Scientist: The target is C-type lectin domain 4 member E, from Scleractinia.

Target sequence: MTAWRRSLLLPRSVPKLKDDFSSLDEGTHSCYTFTESGKTWTENRNTCKGDGGDLVSMETEEEWQFINDEIQHRSIAYLNEYHIGLEKNGGDWTWINGGPLTISKWQVTHGEPSGDGDVAVMSKDYPPGTQGLFNDLPDYFKRAFICEMPRGT

Starting minibinder: MLPAEERLRQLEALRAVLLARLAAASPDDGLTRMKILYALEIAEHGIEVVEAGGDASVERAEVDPSGALRMTVRVDGKPHSQTIQ

Predicted structure:
């Protein structure tokens, strides 16, 4: 069971708020959930789809900043990294909502993307100094994850 | 390709080396610890794949004169490498 479901006492039904760490970003009209433990990228994606969304896609600096601010204020994620909706297809990194990667947040000082992985995570701060930056991983790495659910669909 | 039991023994030996390096790594060296943890996840996944009857093996595990570990685990035809000081 994901931790987001324990917030059944939410005072309002819009957006659909989650147990531990859901939040609303007015700029994207989305509701986000932050799950501290999870499975592979594909399994986490399937969980988000089962909840009516998908892994988060961050097409703008404003959305990236909102998500980063949220993860910095939360408790520990498993291994301090969250799966996000960024994957490599045909050599190009694209958001799973179909958008191109237009904001560059790779951990370039640590050699990312290293080329070893087909999916991405967003760092809370591991190693130190990488707040909000992206790293590529093999799909089978198990991590926390962030879902995005569009509001008013 | 080596028999599954031998592939598993090599993966478990690699895991044991990585655990020893993790225990020896400075808590303040976040980058080295991160690389060891990533390598552990690769080795542990390889073990799971072989235990399920799949195709995983240690392709390379060498310690150079400086003490750096160079490792490659191949899982379902894909190589996964790390260099750990």
């Amino acid at each position: 069971m994901t931790a987001w479901r324990r917030s059944l006492l939410l005072p309002r039904s819009v957006p659909k708020l989650k147990d531990d760490f859901s939040s609303l970003d007015e700029g994207t009209h989305s509701c986000y959930t932050f799950t501290e433990s999870g499975k592979t990228w594909t399994e986490n994606r399937n969980t988000c789809k089962g909840d009516g969304g998908d892994l988060v896609s961050m097409e703008t600096e404003e959305e990236w900043q909102f998500i980063n601010d949220e993860i910095q204020h939360r408790s520990i994620a498993y291994l301090n990294e969250y799966h996000i909706g960024l994957e490599k297809n045909g050599g190009d990194w694209t958001w799973i909502n179909g958008g191109p990667l237009t904001i560059s947040k790779w951990q370039v000082t640590h050699g990312e993307p290293s080329g070893d992985g087909d999916v991405a995570v967003m760092s809370k701060d591991y190693p130190p100094g990488t707040q909000g930056l992206f790293n590529d991983l093999p799909d089978y790495f198990k991590r926390a994850f962030i879902c995005e659910m569009p509001r008013g669909t | 390709m080596l028999p599954a039991e031998e592939r598993l023994r090599q993966l478990e030996a690699l895991r044991a080396v990585l655990l020893a390096r993790l225990a020896a790594a400075s808590p303040d060296d976040g980058l080295t610890r991160m690389k060891i943890l990533y390598a552990l996840e690769i080795a542990e996944h390889g073990i799971e794949v072989v235990e399920a009857g799949g195709d995983a093996s240690v392709e390379r595990a060498e310690v150079d004169p400086s003490g750096a570990l160079r490792m490659t685990v191949r899982v379902d035809g894909k190589p996964h490498s790390q260099t750990i000081q």

Colleague: Every structure and outcome here is a computed prediction, and none comes from an assay.

Scientist: Does the binder with Met34Ile and Glu41Asp hold on to the target more tightly?

Colleague: Seemingly not; its predicted grip loosens. Both positions lie in the binder's second helix. In the starting design, our baseline, Met34 rests against the target's Tyr126 and Pro127, while Glu41 forms a salt bridge with the target's Arg143. The variant has no reliable pose, but the shorter replacements may fall short of those partners.

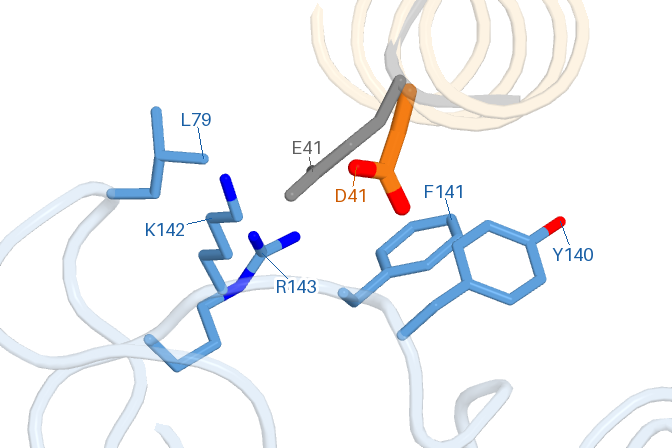
Glu41Asp overlaid on the earlier pose near Phe141 and Arg143, with the old side chain gray, the new one orange and target residues blue. Only one of the repeated predictions is pictured each time, with dashes for its possible hydrogen bonds; a bond that most other predictions lack is treated as absent in the text.

Scientist: True or false: Glu41Leu with His45Asn would boost affinity.

Colleague: False; predicted affinity drops sharply, and no convincing complex emerges. Leucine cannot pair with the target's Arg143. One helical turn along, asparagine removes the ring that lies against the target's Tyr140. Either loss could matter.

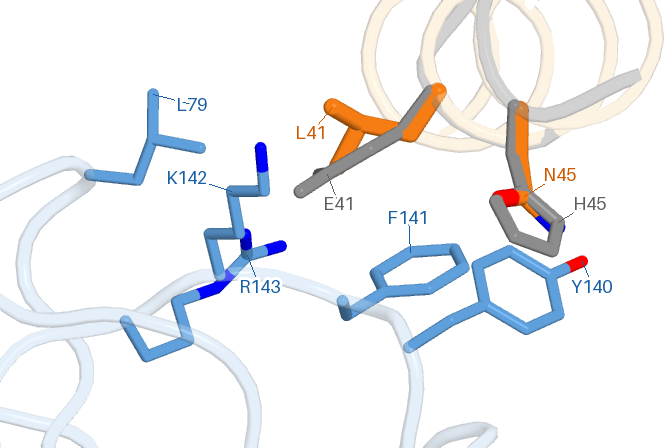
Glu41Leu and His45Asn overlaid on the earlier pose, near target Tyr140, Phe141 and Arg143.

Scientist: Could Lys35Arg with Leu37Gly give a tighter hold?

Colleague: Yes, a much tighter predicted hold, and this becomes the baseline. In the second helix, Lys35 has no lasting partner, whereas arginine hydrogen-bonds to the backbone of the target's His110, plausibly through its longer reach. Leu37 only grazes the target's Tyr126, and glycine makes no stable contact.

The binder's Leu31 also gains contact with His110, and its Ser81 a backbone hydrogen bond to the target's Asp116. Backbone hydrogen bonds involving the target's Tyr126 and Lys142 disappear. The credit belongs to the pair.

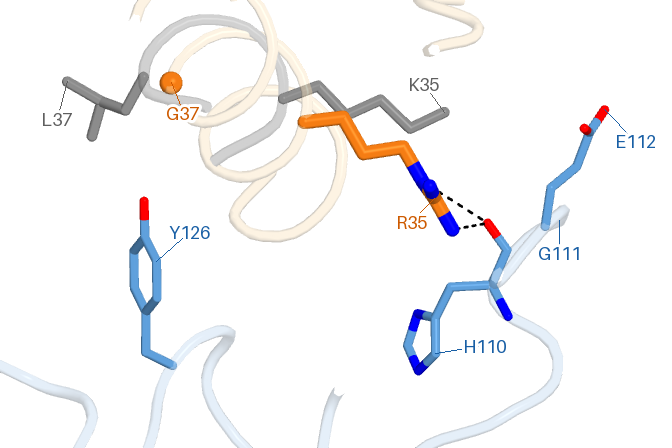
Lys35Arg and Leu37Gly, with target His110, Glu112 and Tyr126.

Scientist: Does the Gly30Leu and Tyr38Trp variant grip more tightly?

Colleague: Seemingly not; its modelled grip is far looser. Tyr38, midway along the second helix, hydrogen-bonds to the target's Glu81 and Asn135 and nestles against Leu137 and Phe141. Tryptophan, bulkier and lacking the hydroxyl, keeps only Phe141. Leu30 finds no regular partner, and the binder shifts, losing its links to the target's His110 and Asp116.

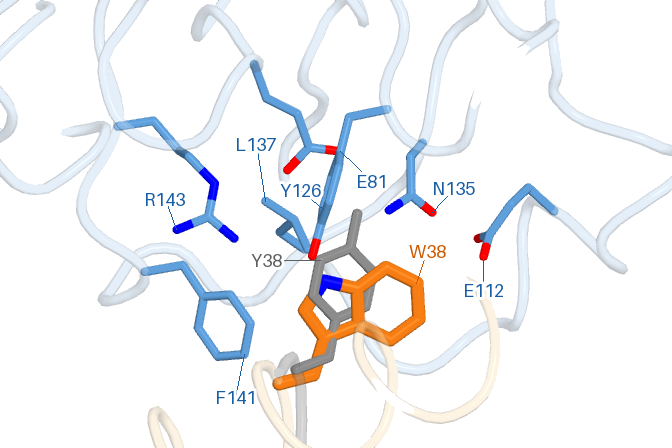
Tyr38Trp, with target Glu81, Asn135, Leu137 and Phe141.

Scientist: True or false: Leu31Ile with His80Met would raise affinity.

Colleague: False; computed affinity goes down. Ile31 keeps the target's His110 and adds Pro127. His80, on the binder's third strand, touches the target's Pro138 and Tyr140 and hydrogen-bonds to the latter. Methionine lies against Asp116 and Pro138 instead, so giving up Tyr140 may contribute.

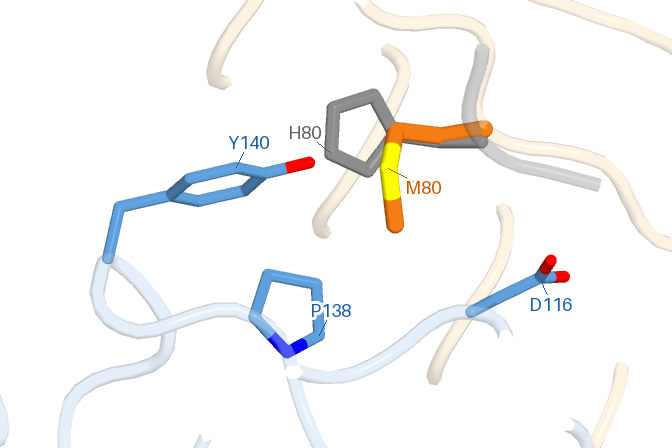
His80Met, with target Asp116, Pro138 and Tyr140.

Scientist: Could Leu31Ile with Met34Asp tighten the hold?

Colleague: No, the predicted hold is much looser, with no trustworthy pose. Met34 normally covers the target's Tyr126 and Pro127, and a short, charged aspartate probably suits those rings poorly. Ile31 still allows a pose in the previous step, which casts suspicion on Asp34.

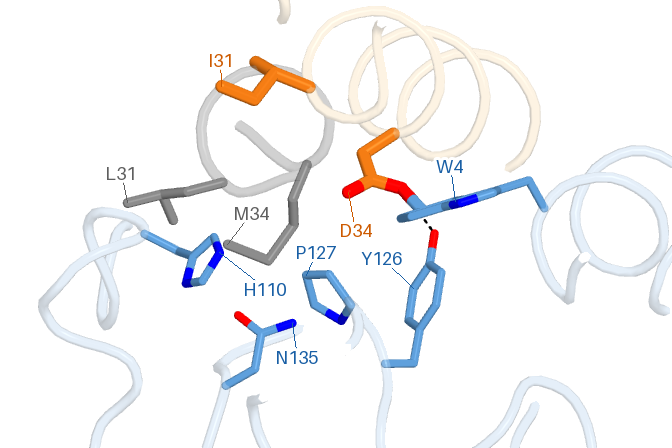
Met34Asp and Leu31Ile, with target His110, Tyr126 and Pro127.

Scientist: Does the Arg35Glu and Glu41Leu variant hold on more firmly?

Colleague: Seemingly not; its predicted grip weakens greatly, and its placement is uncertain. Glutamate cannot donate arginine's hydrogen bond to the backbone of the target's His110, and leucine again removes the charge facing Arg143.

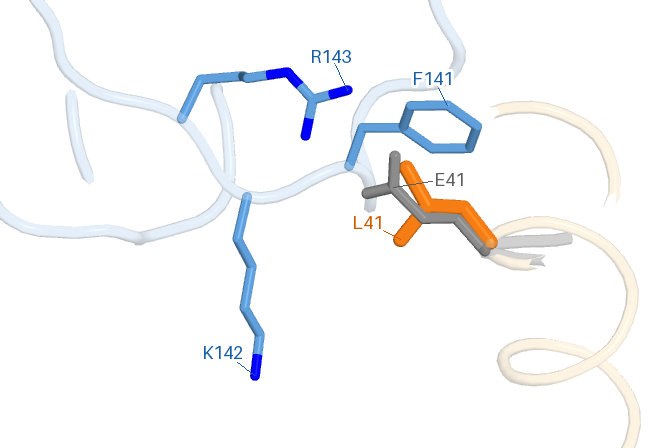
Glu41Leu overlaid on the earlier pose, near target Phe141, Lys142 and Arg143.

Scientist: True or false: Tyr38Leu with His80Phe would improve affinity.

Colleague: False; predicted affinity falls steeply, and no dependable pose appears. Leucine cannot hydrogen-bond to the target's Glu81 or Asn135, nor can phenylalanine to Tyr140. Both remain hydrophobic, which suggests that greasy contact alone is insufficient for this pair.

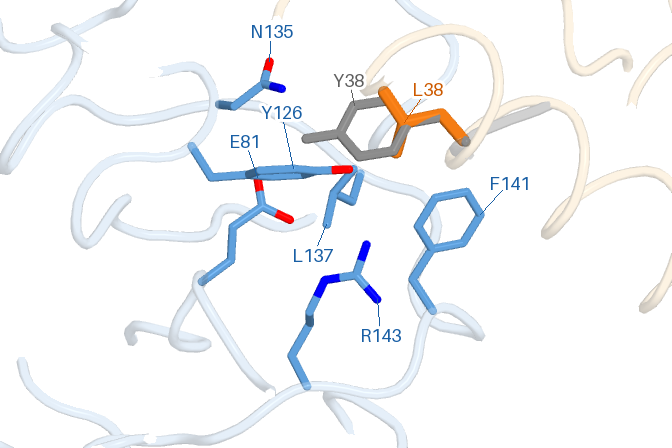
Tyr38Leu overlaid on the earlier pose, near target Glu81, Asn135 and Phe141.

Scientist: Could Tyr38Ile with His45Ile give a firmer hold?

Colleague: No, a far looser modelled hold. Ile38 leaves tyrosine's site for the target's Leu79 and Tyr126, while Ile45 keeps Tyr140 and adds Phe141. The binder moves and loses His110. The new contacts apparently cannot make up for the polar anchoring at Glu81 and His110.

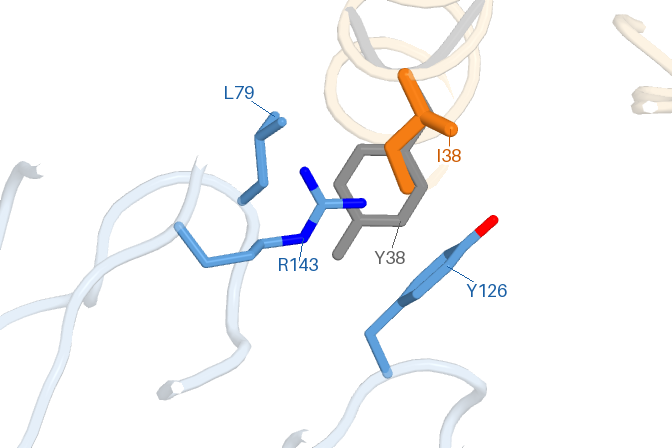
Tyr38Ile, with the old binder overlaid on the new pose, near target Leu79, Tyr126 and Arg143.

Scientist: Does the Arg35Leu and Glu41His variant cling more tightly?

Colleague: Seemingly not; its computed grip is much weaker, and the complex is unresolved. Leucine's side chain offers no hydrogen bond to the target's His110, and histidine has no negative charge for Arg143.

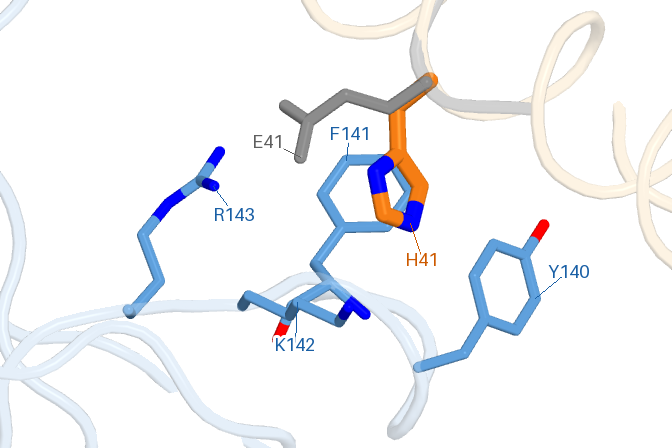
Glu41His overlaid on the earlier pose, near target Phe141 and Arg143.

Scientist: True or false: Leu31Gln with Glu41Val would increase affinity.

Colleague: False; expected affinity drops a long way, again without a credible pose. Glutamine puts a polar group where leucine meets the target's His110, and valine forfeits the Arg143 salt bridge. Glutamate's combination of length and charge looks important, though it never changes alone in these steps.

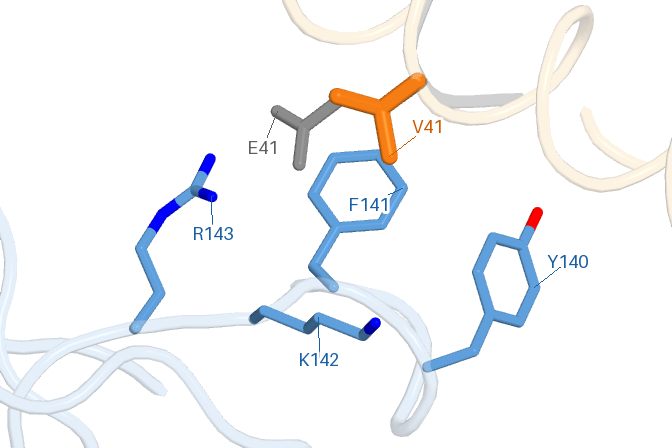
Glu41Val overlaid on the earlier pose, near target Phe141 and Arg143.

Scientist: Could Ala16Glu with Ile42Met strengthen the hold?

Colleague: Yes, the predicted hold is tighter, and both enter the baseline. Position 16, in the first helix, has no stable target contact either way. In the second helix, Ile42 touches the target's Phe141, while the longer, flexible methionine also reaches Pro138. Fuller coverage of that hydrophobic patch is a plausible reason, though Glu16 may act indirectly.

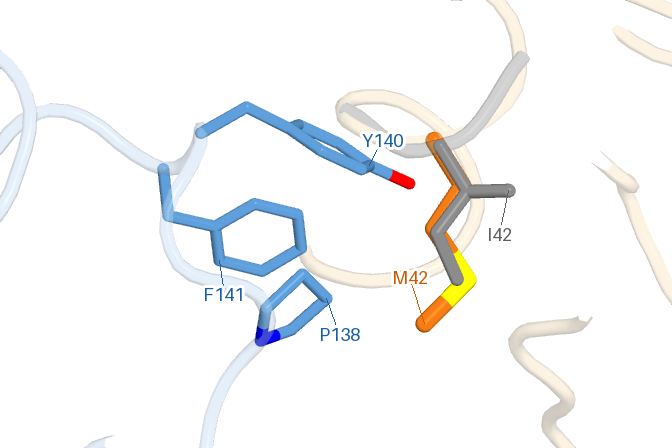
Ile42Met, with target Pro138, Tyr140 and Phe141.

Scientist: Does the Leu31Ala and Lys78Asp variant hold on more tightly?

Colleague: Seemingly not; its predicted grip loosens greatly. Leu31 now rests on the target's Pro127, which alanine merely brushes. Lys78, on the third strand, forms a salt bridge with the target's Asp118. Aspartate puts like charges together there, probably turning attraction into repulsion.

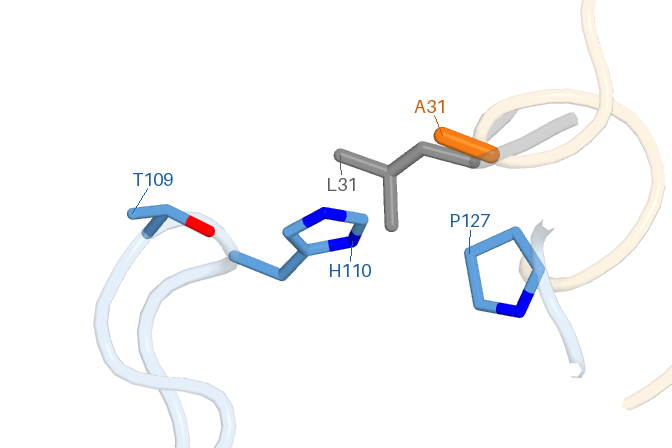
Leu31Ala, with target Thr109, His110 and Pro127.

Scientist: True or false: Gly30Val with Met42Ile would boost affinity.

Colleague: False; modelled affinity goes down. Valine adds contact with the target's Tyr126 and Pro128, where glycine hardly touches the loop. But Ile42 gives up Pro138, and the binder's Ser81 loses its bond to Asp116. This fits a preference for methionine at 42 without isolating it.

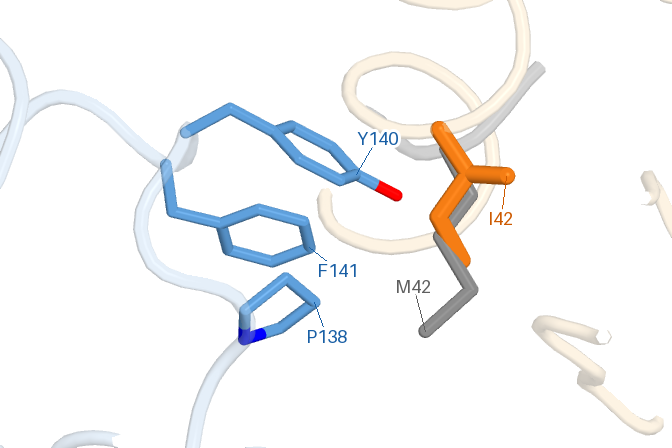
Met42Ile, with target Pro138, Tyr140 and Phe141.

Scientist: Could Tyr38His with His80Phe give a tighter hold?

Colleague: No, a looser predicted hold. His38 keeps the target's Leu137 and Phe141 and the hydrogen bond to Glu81, exchanging Asn135 for Arg143. Phe80 keeps Pro138 but trades Asp116 for Phe141. Both rings remain engaged, so the contacts do not clearly explain the decline.

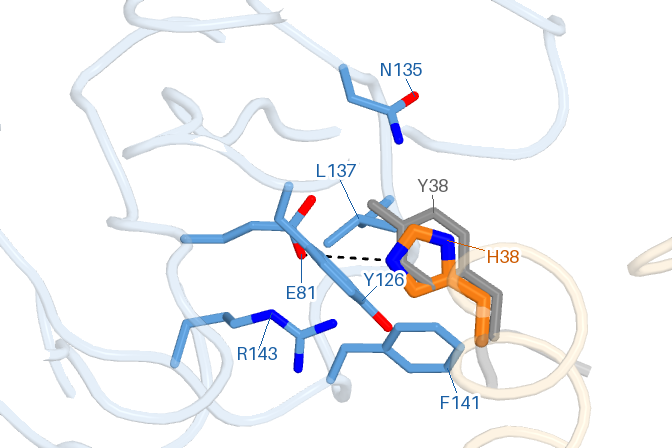
Tyr38His, with target Glu81, Asn135, Phe141 and Arg143.

Scientist: Does the Met42Asn and Val75Ala variant grip more firmly?

Colleague: Seemingly not; its computed grip is far looser. Asn42 hydrogen-bonds to the target's Tyr140 and still touches Phe141, but loses Pro138. On the second strand, Ala75 loses valine's faint contact with Tyr140, and the binder shifts. A new hydrogen bond apparently cannot repay the lost hydrophobic bulk.

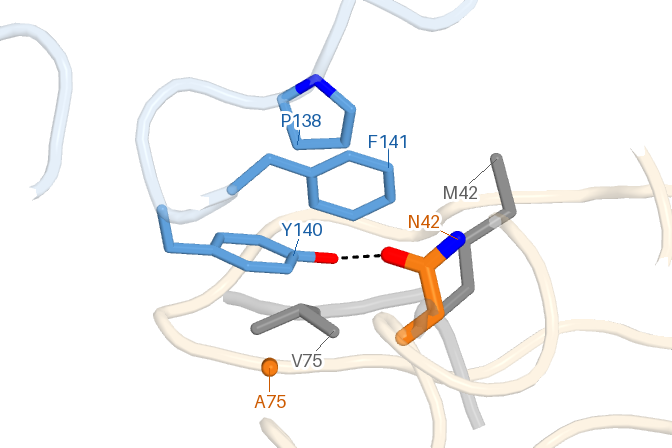
Met42Asn and Val75Ala, with target Pro138, Tyr140 and Phe141.

Scientist: True or false: Tyr38His with Val49Arg would raise affinity.

Colleague: True, predicted affinity goes up, and this becomes the baseline. His38 again hydrogen-bonds to the target's Glu81 and lies against Leu137 and Phe141, without tyrosine's bond to Asn135. Position 49, later in the same helix, has no steady partner before or after, although the binder's Lys78 gains a salt bridge to the target's Asp139.

Arg49 might help through long-range attraction to that acidic loop. Since His38 appears in both a decline and a gain, it seems tolerated, and the accompanying substitution probably tips the balance.

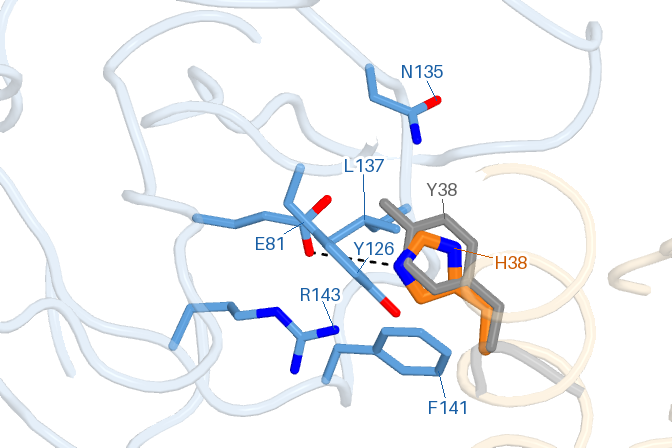
Tyr38His, with target Glu81, Leu137 and Phe141.

Scientist: Which design comes out best overall?

Colleague: That one, carrying Ala16Glu, Lys35Arg, Leu37Gly, Tyr38His, Ile42Met and Val49Arg. It is predicted to bind far better than the start, with a confidently modelled interface.

Final sequence: MLPAEERLRQLEALREVLLARLAAASPDDGLTRMRIGHALEMAEHGIERVEAGGDASVERAEVDPSGALRMTVRVDGKPHSQTIQ

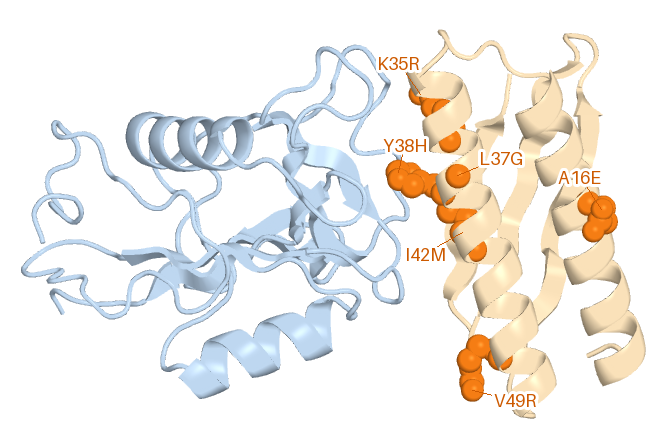
The whole final complex, with the target pale blue, the binder pale orange and side chains that differ from the start as orange spheres.

Scientist: What does this target want from a binder?

Colleague: Along the binder's second helix, the predictions favor hydrophobic Leu31 and Met34 against the target's His110, Tyr126 and Pro127, and Arg35 reaching the His110 backbone. Position 38 suits a hydrogen-bonding ring, tyrosine or histidine, that meets Glu81 while resting on Leu137 and Phe141. The binder's Glu41 supplies a long acidic partner for Arg143, its Met42 spans Pro138 and Phe141, and its His45 and Val75 lie against Tyr140.

On the third strand, they favor positive Lys78 facing the target's Asp118 and Asp139, polar His80 beside Asp118 and Pro138, and Ser81 bonding to Asp116.

They disfavor replacing Glu41 or Arg35, aliphatic residues or tryptophan at 38, acids at 34 or 78, small or polar residues at 31 or 42, and nonpolar replacements at 80. Because the substitutions come in pairs, each preference for a single position remains an inference.